Interviewer: One loop aspartate on the target, a DOC domain-containing protein from Entamoeba, meets two arginines and a tyrosine of this 65-residue minibinder.

The target is: MGEVAQLLSDPTIKDITKESVIYVSSSRIGFGVSNICDNNISTYWQSNGERPHQITFIFDEPQTLAFVRFYVSQKMDESYTPSKVVLRVGTSLYDLIELAVVTLEEPEGWYYLTKHTKKPLRGSCVQLVIQENCSHGRDSHIRQVQIFGF

The starting binder is: FYLTPEEQAEHERLLAEARELAGKLPKKNAERVLRYMKFVSDSAGKLTAAELFAMMRQVIEKFSQ

The predicted pose of the binder on its target:
């Protein structure tokens, strides 16, 4: 948390989410991709397909990545709330590697994925994989995702 | 990687729509549309036809604002 707070104060780091094309593994009509990047935590994307659920961000040029954060609320979303989320990054869909995992208990608010490494993290594909939900829920809500890079 | 004739027709339709869109955009954004379409097409081995078309539609939607 302290490291992310320091990154947030860095004026060279910016929200690059809107530079990407976003693909989701499934979505309920009316609760799709636009609700992930609309900067509105009152809206949400809802899956409707097979687990695990995936959100994929594709950039047309490689980016230097700082962190990814996502907004969830167990109070509002109950069993639709993710409880285990994996971050993958790669240069294509063929070379995605797992960089971080977060396990959440009764989550409310913003949660951050990735830690600063010795070398800059570069990629053109960023993927969130929802492996589990609270209360053994099947379909998931995510209310916002933001990708920050240099 | 294989598309049925119906899927191939849809793929061609989406490519034509992307080219038409690119023709209406400033040069920088037109180039971005084409780069995204190439990226998605190059990823086809990891995608079902439905996923391929969904990604192509997302590219078109992104630049149709």
């Amino acid at each position: 948390m302290g490291e992310v707070a320091q990154l947030l104060s860095d004026p060279t780091i910016k929200d690059i989410t809107k530079e990407s094309v976003i693909y989701v593994s499934s979505s309920r009509i009316g609760f799709g991709v636009s609700n992930i990047c609309d900067n509105n935590i009152s809206t949400y994307w809802q899956s409707n397909g097979e687990r695990p659920h995936q959100i994929t961000f594709i950039f047309d040029e490689p980016q230097t990545l700082a962190f990814v954060r996502f907004y969830v609320s167990q109070k509002m979303d109950e069993s639709y709330t993710p409880s285990k989320v994996v971050l993958r990054v790669g240069t294509s869909l063929y070379d995605l590697i797992e960089l971080a995992v977060v396990t959440l208990e009764e989550p409310e608010g913003w949660y951050y994925l990735t830690k600063h490494t010795k070398k800059p993290l570069r990629g053109s594909c960023v993927q969130l994989v929802i492996q589990e939900n609270c209360s053994h829920g099947r379909d998931s809500h995510i209310r916002q995702v933001q990708i920050f890079g240099f | 990687f294989y598309l049925t004739p119906e899927e191939q027709a849809e793929h061609e339709r989406l490519l034509a729509e992307a080219r038409e869109l690119a023709g209406k955009l400033p040069k920088k954004n037109a180039e971005r549309v084409l780069r995204y379409m190439k990226f998605v097409s190059d990823s086809a081995g990891k995608l079902t036809a439905a996923e391929l078309f969904a990604m192509m539609r997302q590219v078109i939607e992104k630049f149709s604002q």

What surrounds that aspartate?

Designer: It is the target's D60, with acidic E19 and E61 nearby. Beside them lies a largely hydrophobic surface including V21, Y23, I58 and L93, covered mainly by binder helices 2 and 3. Every structure and effect here is computed, not measured.

Interviewer: Binder D42, in helix 2, grazes target Y94. With D42→L, would binding suffer?

Designer: No, it is predicted to hold steady. L42 hydrogen-bonds to target Y94, but through its backbone, so the side chain probably matters little. The starting binder remains the working design.

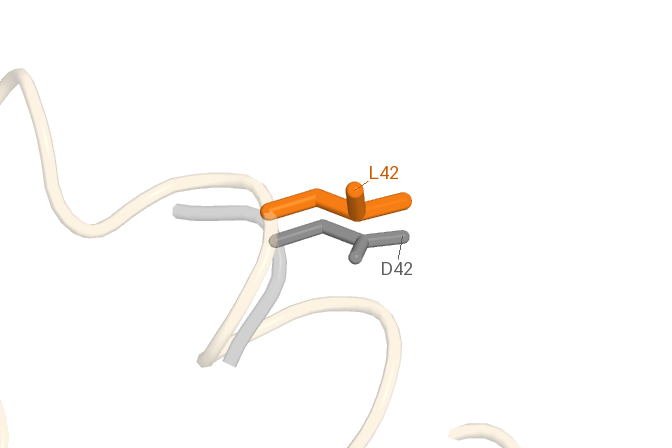
D42→L, with the old side chain gray and the new one orange; target residues, blue in close-ups, are too distant to appear here. Here and below, any dashes link polar atoms that lie close in one sampled model; the text counts only contacts that most of the models share.

Interviewer: Binder R32, in helix 2, forms salt bridges with target E19 and D60 and hydrogen-bonds to E19's backbone. Is R32→N likely to be harmful?

Designer: Yes, the prediction is far worse, with no reliable placement on the target. Asparagine is neutral and probably too short to span the two acids.

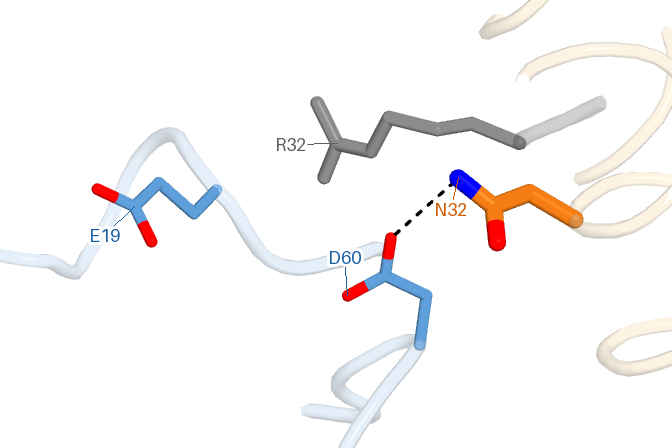
R32→N, with target E19 and D60.

Interviewer: Binder Y36, in helix 2, lies against target V21, I58, F59 and D60, hydrogen-bonding to the backbone of E19, I58 and D60. True or false: Y36→A strengthens binding.

Designer: False; predicted binding gets much weaker, and the binder's position becomes uncertain. A methyl group presumably cannot fill the space the ring leaves.

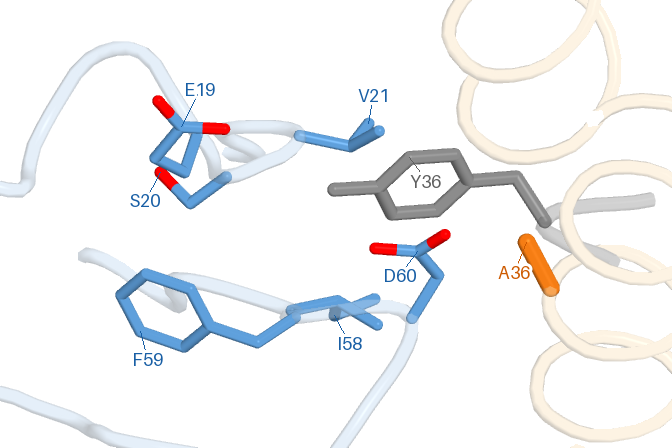
Y36→A, with target V21, I58, F59 and D60.

Interviewer: Does R32→Y, replacing the arginine that bridges target E19 and D60, make the binder less effective?

Designer: Yes, far less effective in the prediction, and no convincing complex emerges. Both a small and a large neutral residue fall short, suggesting that this acidic patch needs arginine's charge and reach.

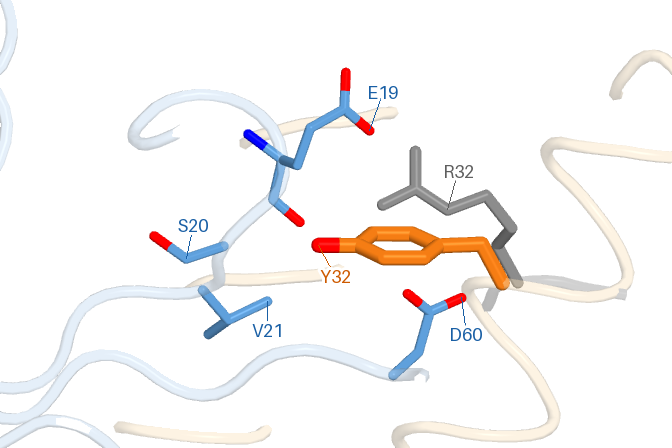
R32→Y laid onto the working design's pose, with target E19, S20, V21 and D60.

Interviewer: Back at the binder's ring over target V21 and I58, does Y36→N leave affinity intact?

Designer: No, predicted affinity drops sharply, leaving no dependable contacts to read. Asparagine can make hydrogen bonds, but that apparently cannot replace a broad hydrophobic ring.

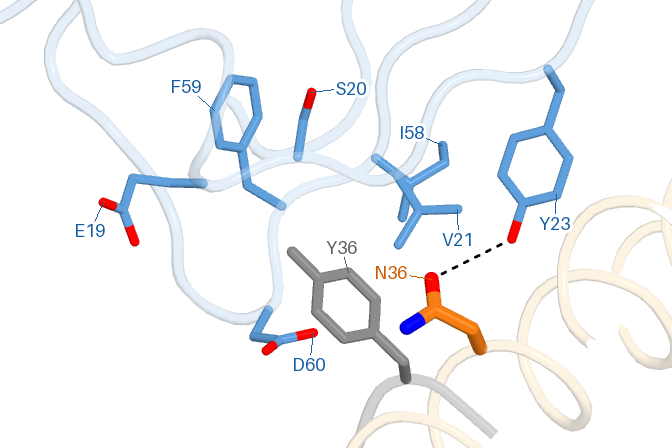
Y36→N, with target E19, V21, I58, F59 and D60.

Interviewer: Binder F39, in helix 2, rests on target I58, S92 and C125. Would binding suffer with F39→V?

Designer: No, it is expected to hold steady. Valine keeps only target I58, and binder R32 and Y36 lose some contacts. New hydrogen bonds from binder S43 and Q58 to the target backbone, at L93 and I22 respectively, may compensate. The working design keeps F39.

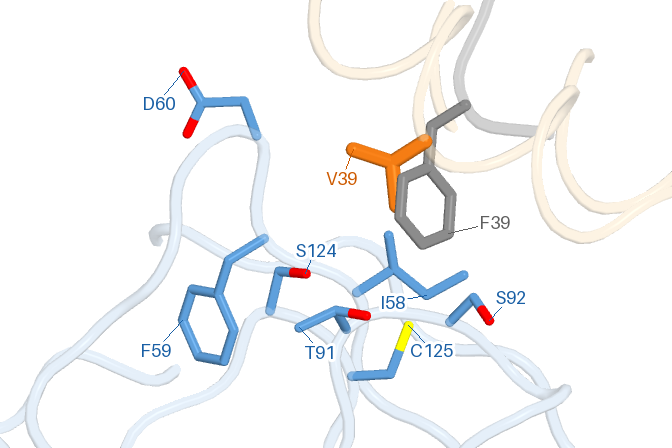
F39→V, with target I58, S92 and C125.

Interviewer: Binder K46, in a loop, leans on target L93 and Y94. Is K46→M likely to hurt?

Designer: No, it is predicted to be neutral, and K46 stays. Methionine touches the same pair, so the contact probably depends on the side chain's nonpolar stretch more than its charge.

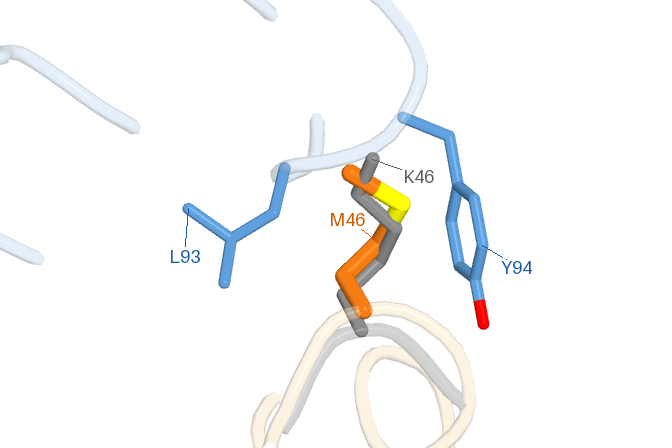
K46→M, with target L93 and Y94.

Interviewer: Binder K62, in helix 3, contacts target S20 and V21 and hydrogen-bonds to the backbone of K18 and S20. True or false: K62→N strengthens binding.

Designer: False; modelled binding weakens. Asparagine retains target V21 but seems too short to reach those backbone carbonyls. Among other shifts, binder R32 loses its salt bridge to target E19.

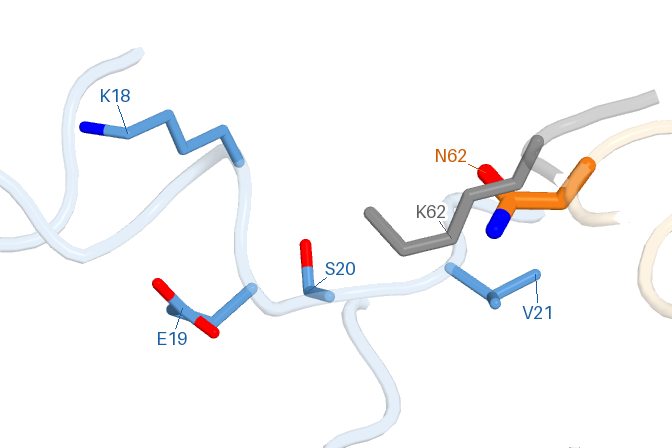
K62→N, with target K18, S20 and V21.

Interviewer: Binder Q58, in helix 3, only brushes target V21, I22 and V33. Does Q58→A make the binder less effective?

Designer: No, it is computed to be about equally effective. Alanine still skims target V21 and I22, so there was probably little to lose. The working design is still the starting one.

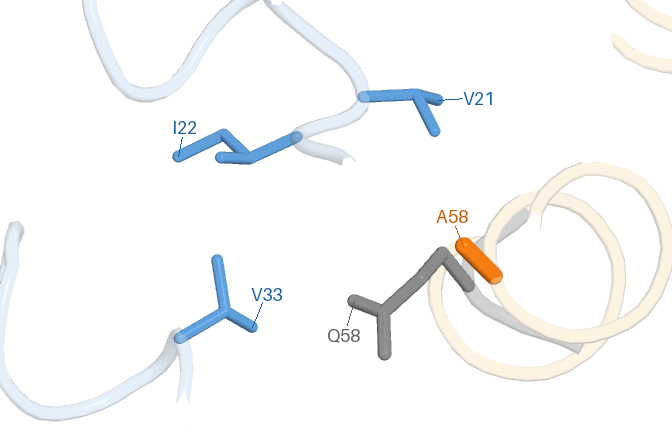
Q58→A, with target V21, I22 and V33.

Interviewer: Y36→F removes the binder hydroxyl that hydrogen-bonds to the target backbone. Is affinity unchanged?

Designer: No, predicted affinity actually rises greatly, and this variant becomes the working design. The ring still sits against target V21, I58, F59 and D60. Burying a hydroxyl means stripping away its water, and those hydrogen bonds may not have repaid the cost. Unlike alanine or asparagine, phenylalanine preserves the packing.

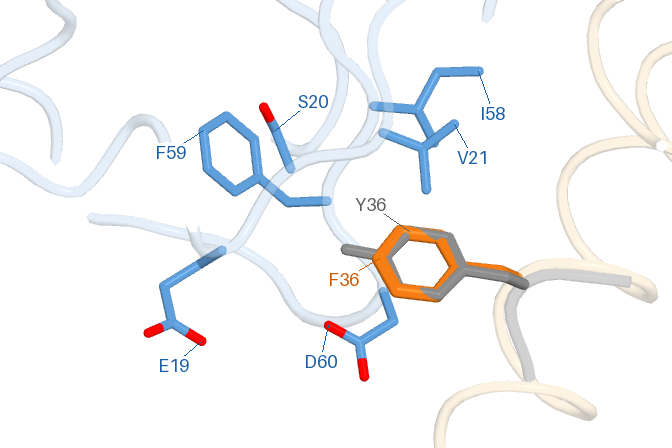
Y36→F, with target E19, V21, I58, F59 and D60.

Interviewer: Binder A54, in helix 3, sits against target Y23. Would binding suffer with A54→G?

Designer: No, predicted binding improves, and the swap is carried forward. Glycine hardly reaches target Y23, while binder F39 picks up contact with target C125. Removing the methyl may let the helices settle differently, though the contacts don't clearly explain the gain.

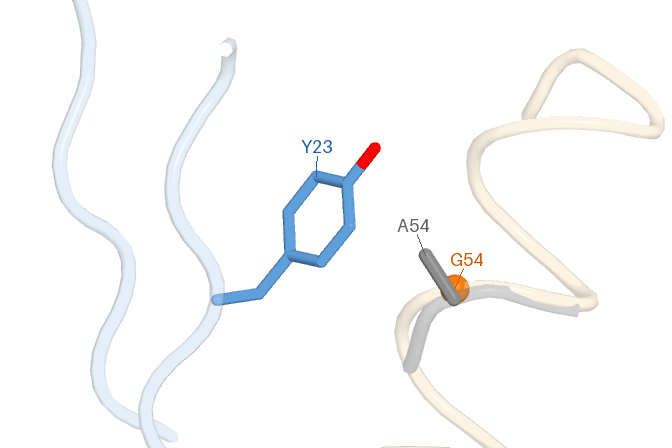
A54→G, with target Y23.

Interviewer: Binder E51, in the same helix, also meets target Y23. Is E51→W likely to be harmful?

Designer: Yes, the prediction is worse, so E51 stays. Tryptophan keeps target Y23 and adds T56, but a hydrogen bond the working design now makes from its D42 backbone to target Y94 disappears. The bulk may nudge the binder out of place.

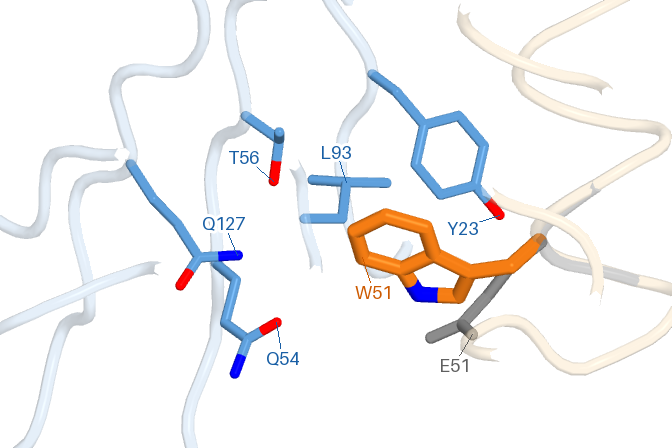
E51→W, with target Y23, T56 and L93.

Interviewer: Binder R35, in helix 2, forms salt bridges with target D60 and E61. True or false: R35→H strengthens binding.

Designer: False; computed binding gets weaker. Histidine touches target D60 and hydrogen-bonds to its backbone, but both salt bridges go, as does binder F39's contact with target S92. A shorter, mostly neutral side chain probably suits these acids less well.

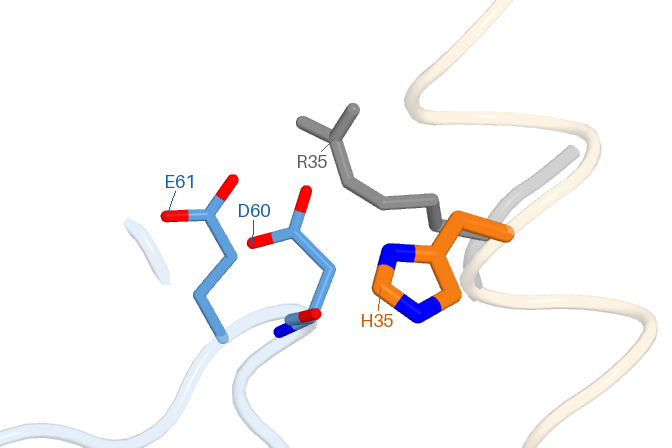
R35→H, with target D60 and E61.

Interviewer: Binder S43, in helix 2, rests on target L93. Does S43→A make the binder less effective?

Designer: No, it is predicted to be more effective, and the swap joins the working design. Alanine contacts target L93 and Y94, and binder F39 gains target T91 and L93. This nonpolar packing apparently outweighs losing the backbone hydrogen bonds from binder D42 and G45 to target Y94, and binder K46's contact with target L93.

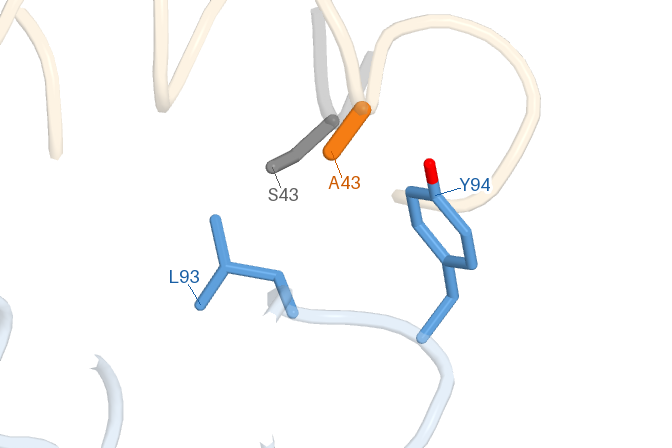
S43→A, with target L93 and Y94.

Interviewer: Binder F36 covers target V21, I58, F59 and D60. Does F36→R leave affinity intact?

Designer: No, predicted affinity falls steeply, with no trustworthy bound arrangement, so F36 stays. Despite the nearby acids, arginine probably puts a charge where the target favors a hydrophobic ring.

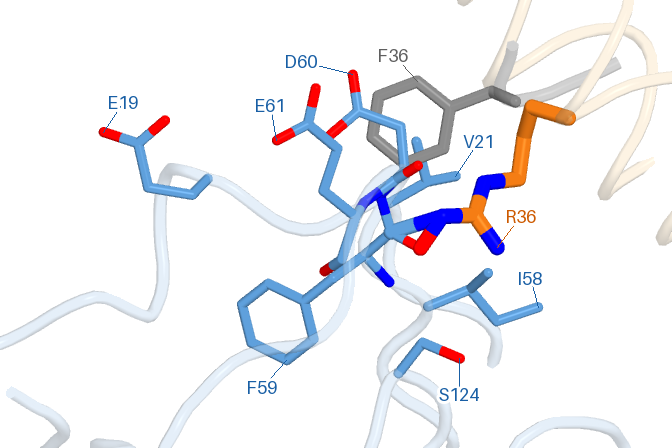
F36→R, with target E19, V21, I58, F59 and D60.

Interviewer: Binder T48, in a loop, makes no lasting contact with the target. Would binding suffer with T48→P?

Designer: No, it is expected to hold steady, and the swap is not kept. Binder V40 gains contact with target L93, but proline itself stays off the interface, which probably explains the tolerance.

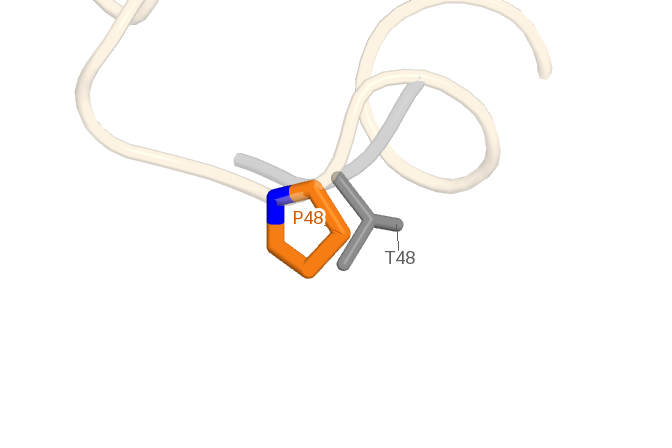
T48→P, with no target residue near enough to draw.

Interviewer: Which variant comes out best overall?

Designer: The one combining Y36→F, S43→A and A54→G. It is predicted to bind far better than the start, with a confidently modelled interface.

Its sequence is: FYLTPEEQAEHERLLAEARELAGKLPKKNAERVLRFMKFVSDAAGKLTAAELFGMMRQVIEKFSQ

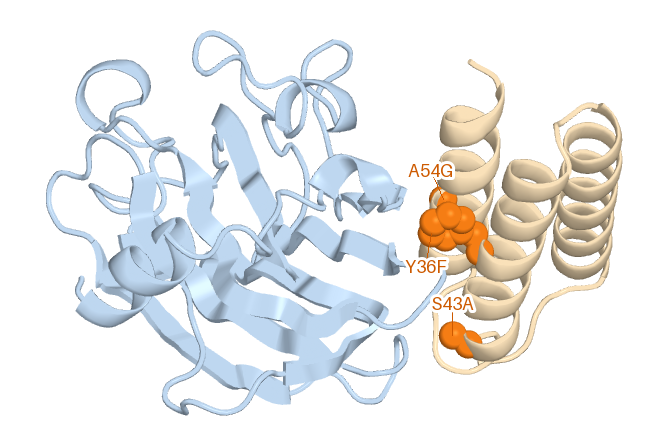
The final complex, target pale blue and binder pale orange, with side chains that differ from the start as orange spheres.

Interviewer: So what does this target want from a binder?

Designer: The predictions favor a hydrophobic center with positive charges at its edge. Binder position 36 does best as phenylalanine, against target V21, I58 and F59. Arginines at binder 32 and 35 pair with target E19, D60 and E61, and lysine at 62 reaches the target backbone at K18 and S20. Small residues are favored at binder 43 and 54: alanine against target L93 and Y94, glycine beside target Y23.

They disfavor small or charged replacements at binder 36, neutral ones at 32, 35 and 62, and tryptophan at 51. Binder positions 39, 42, 46, 48 and 58 look more forgiving, though each is judged on a single swap.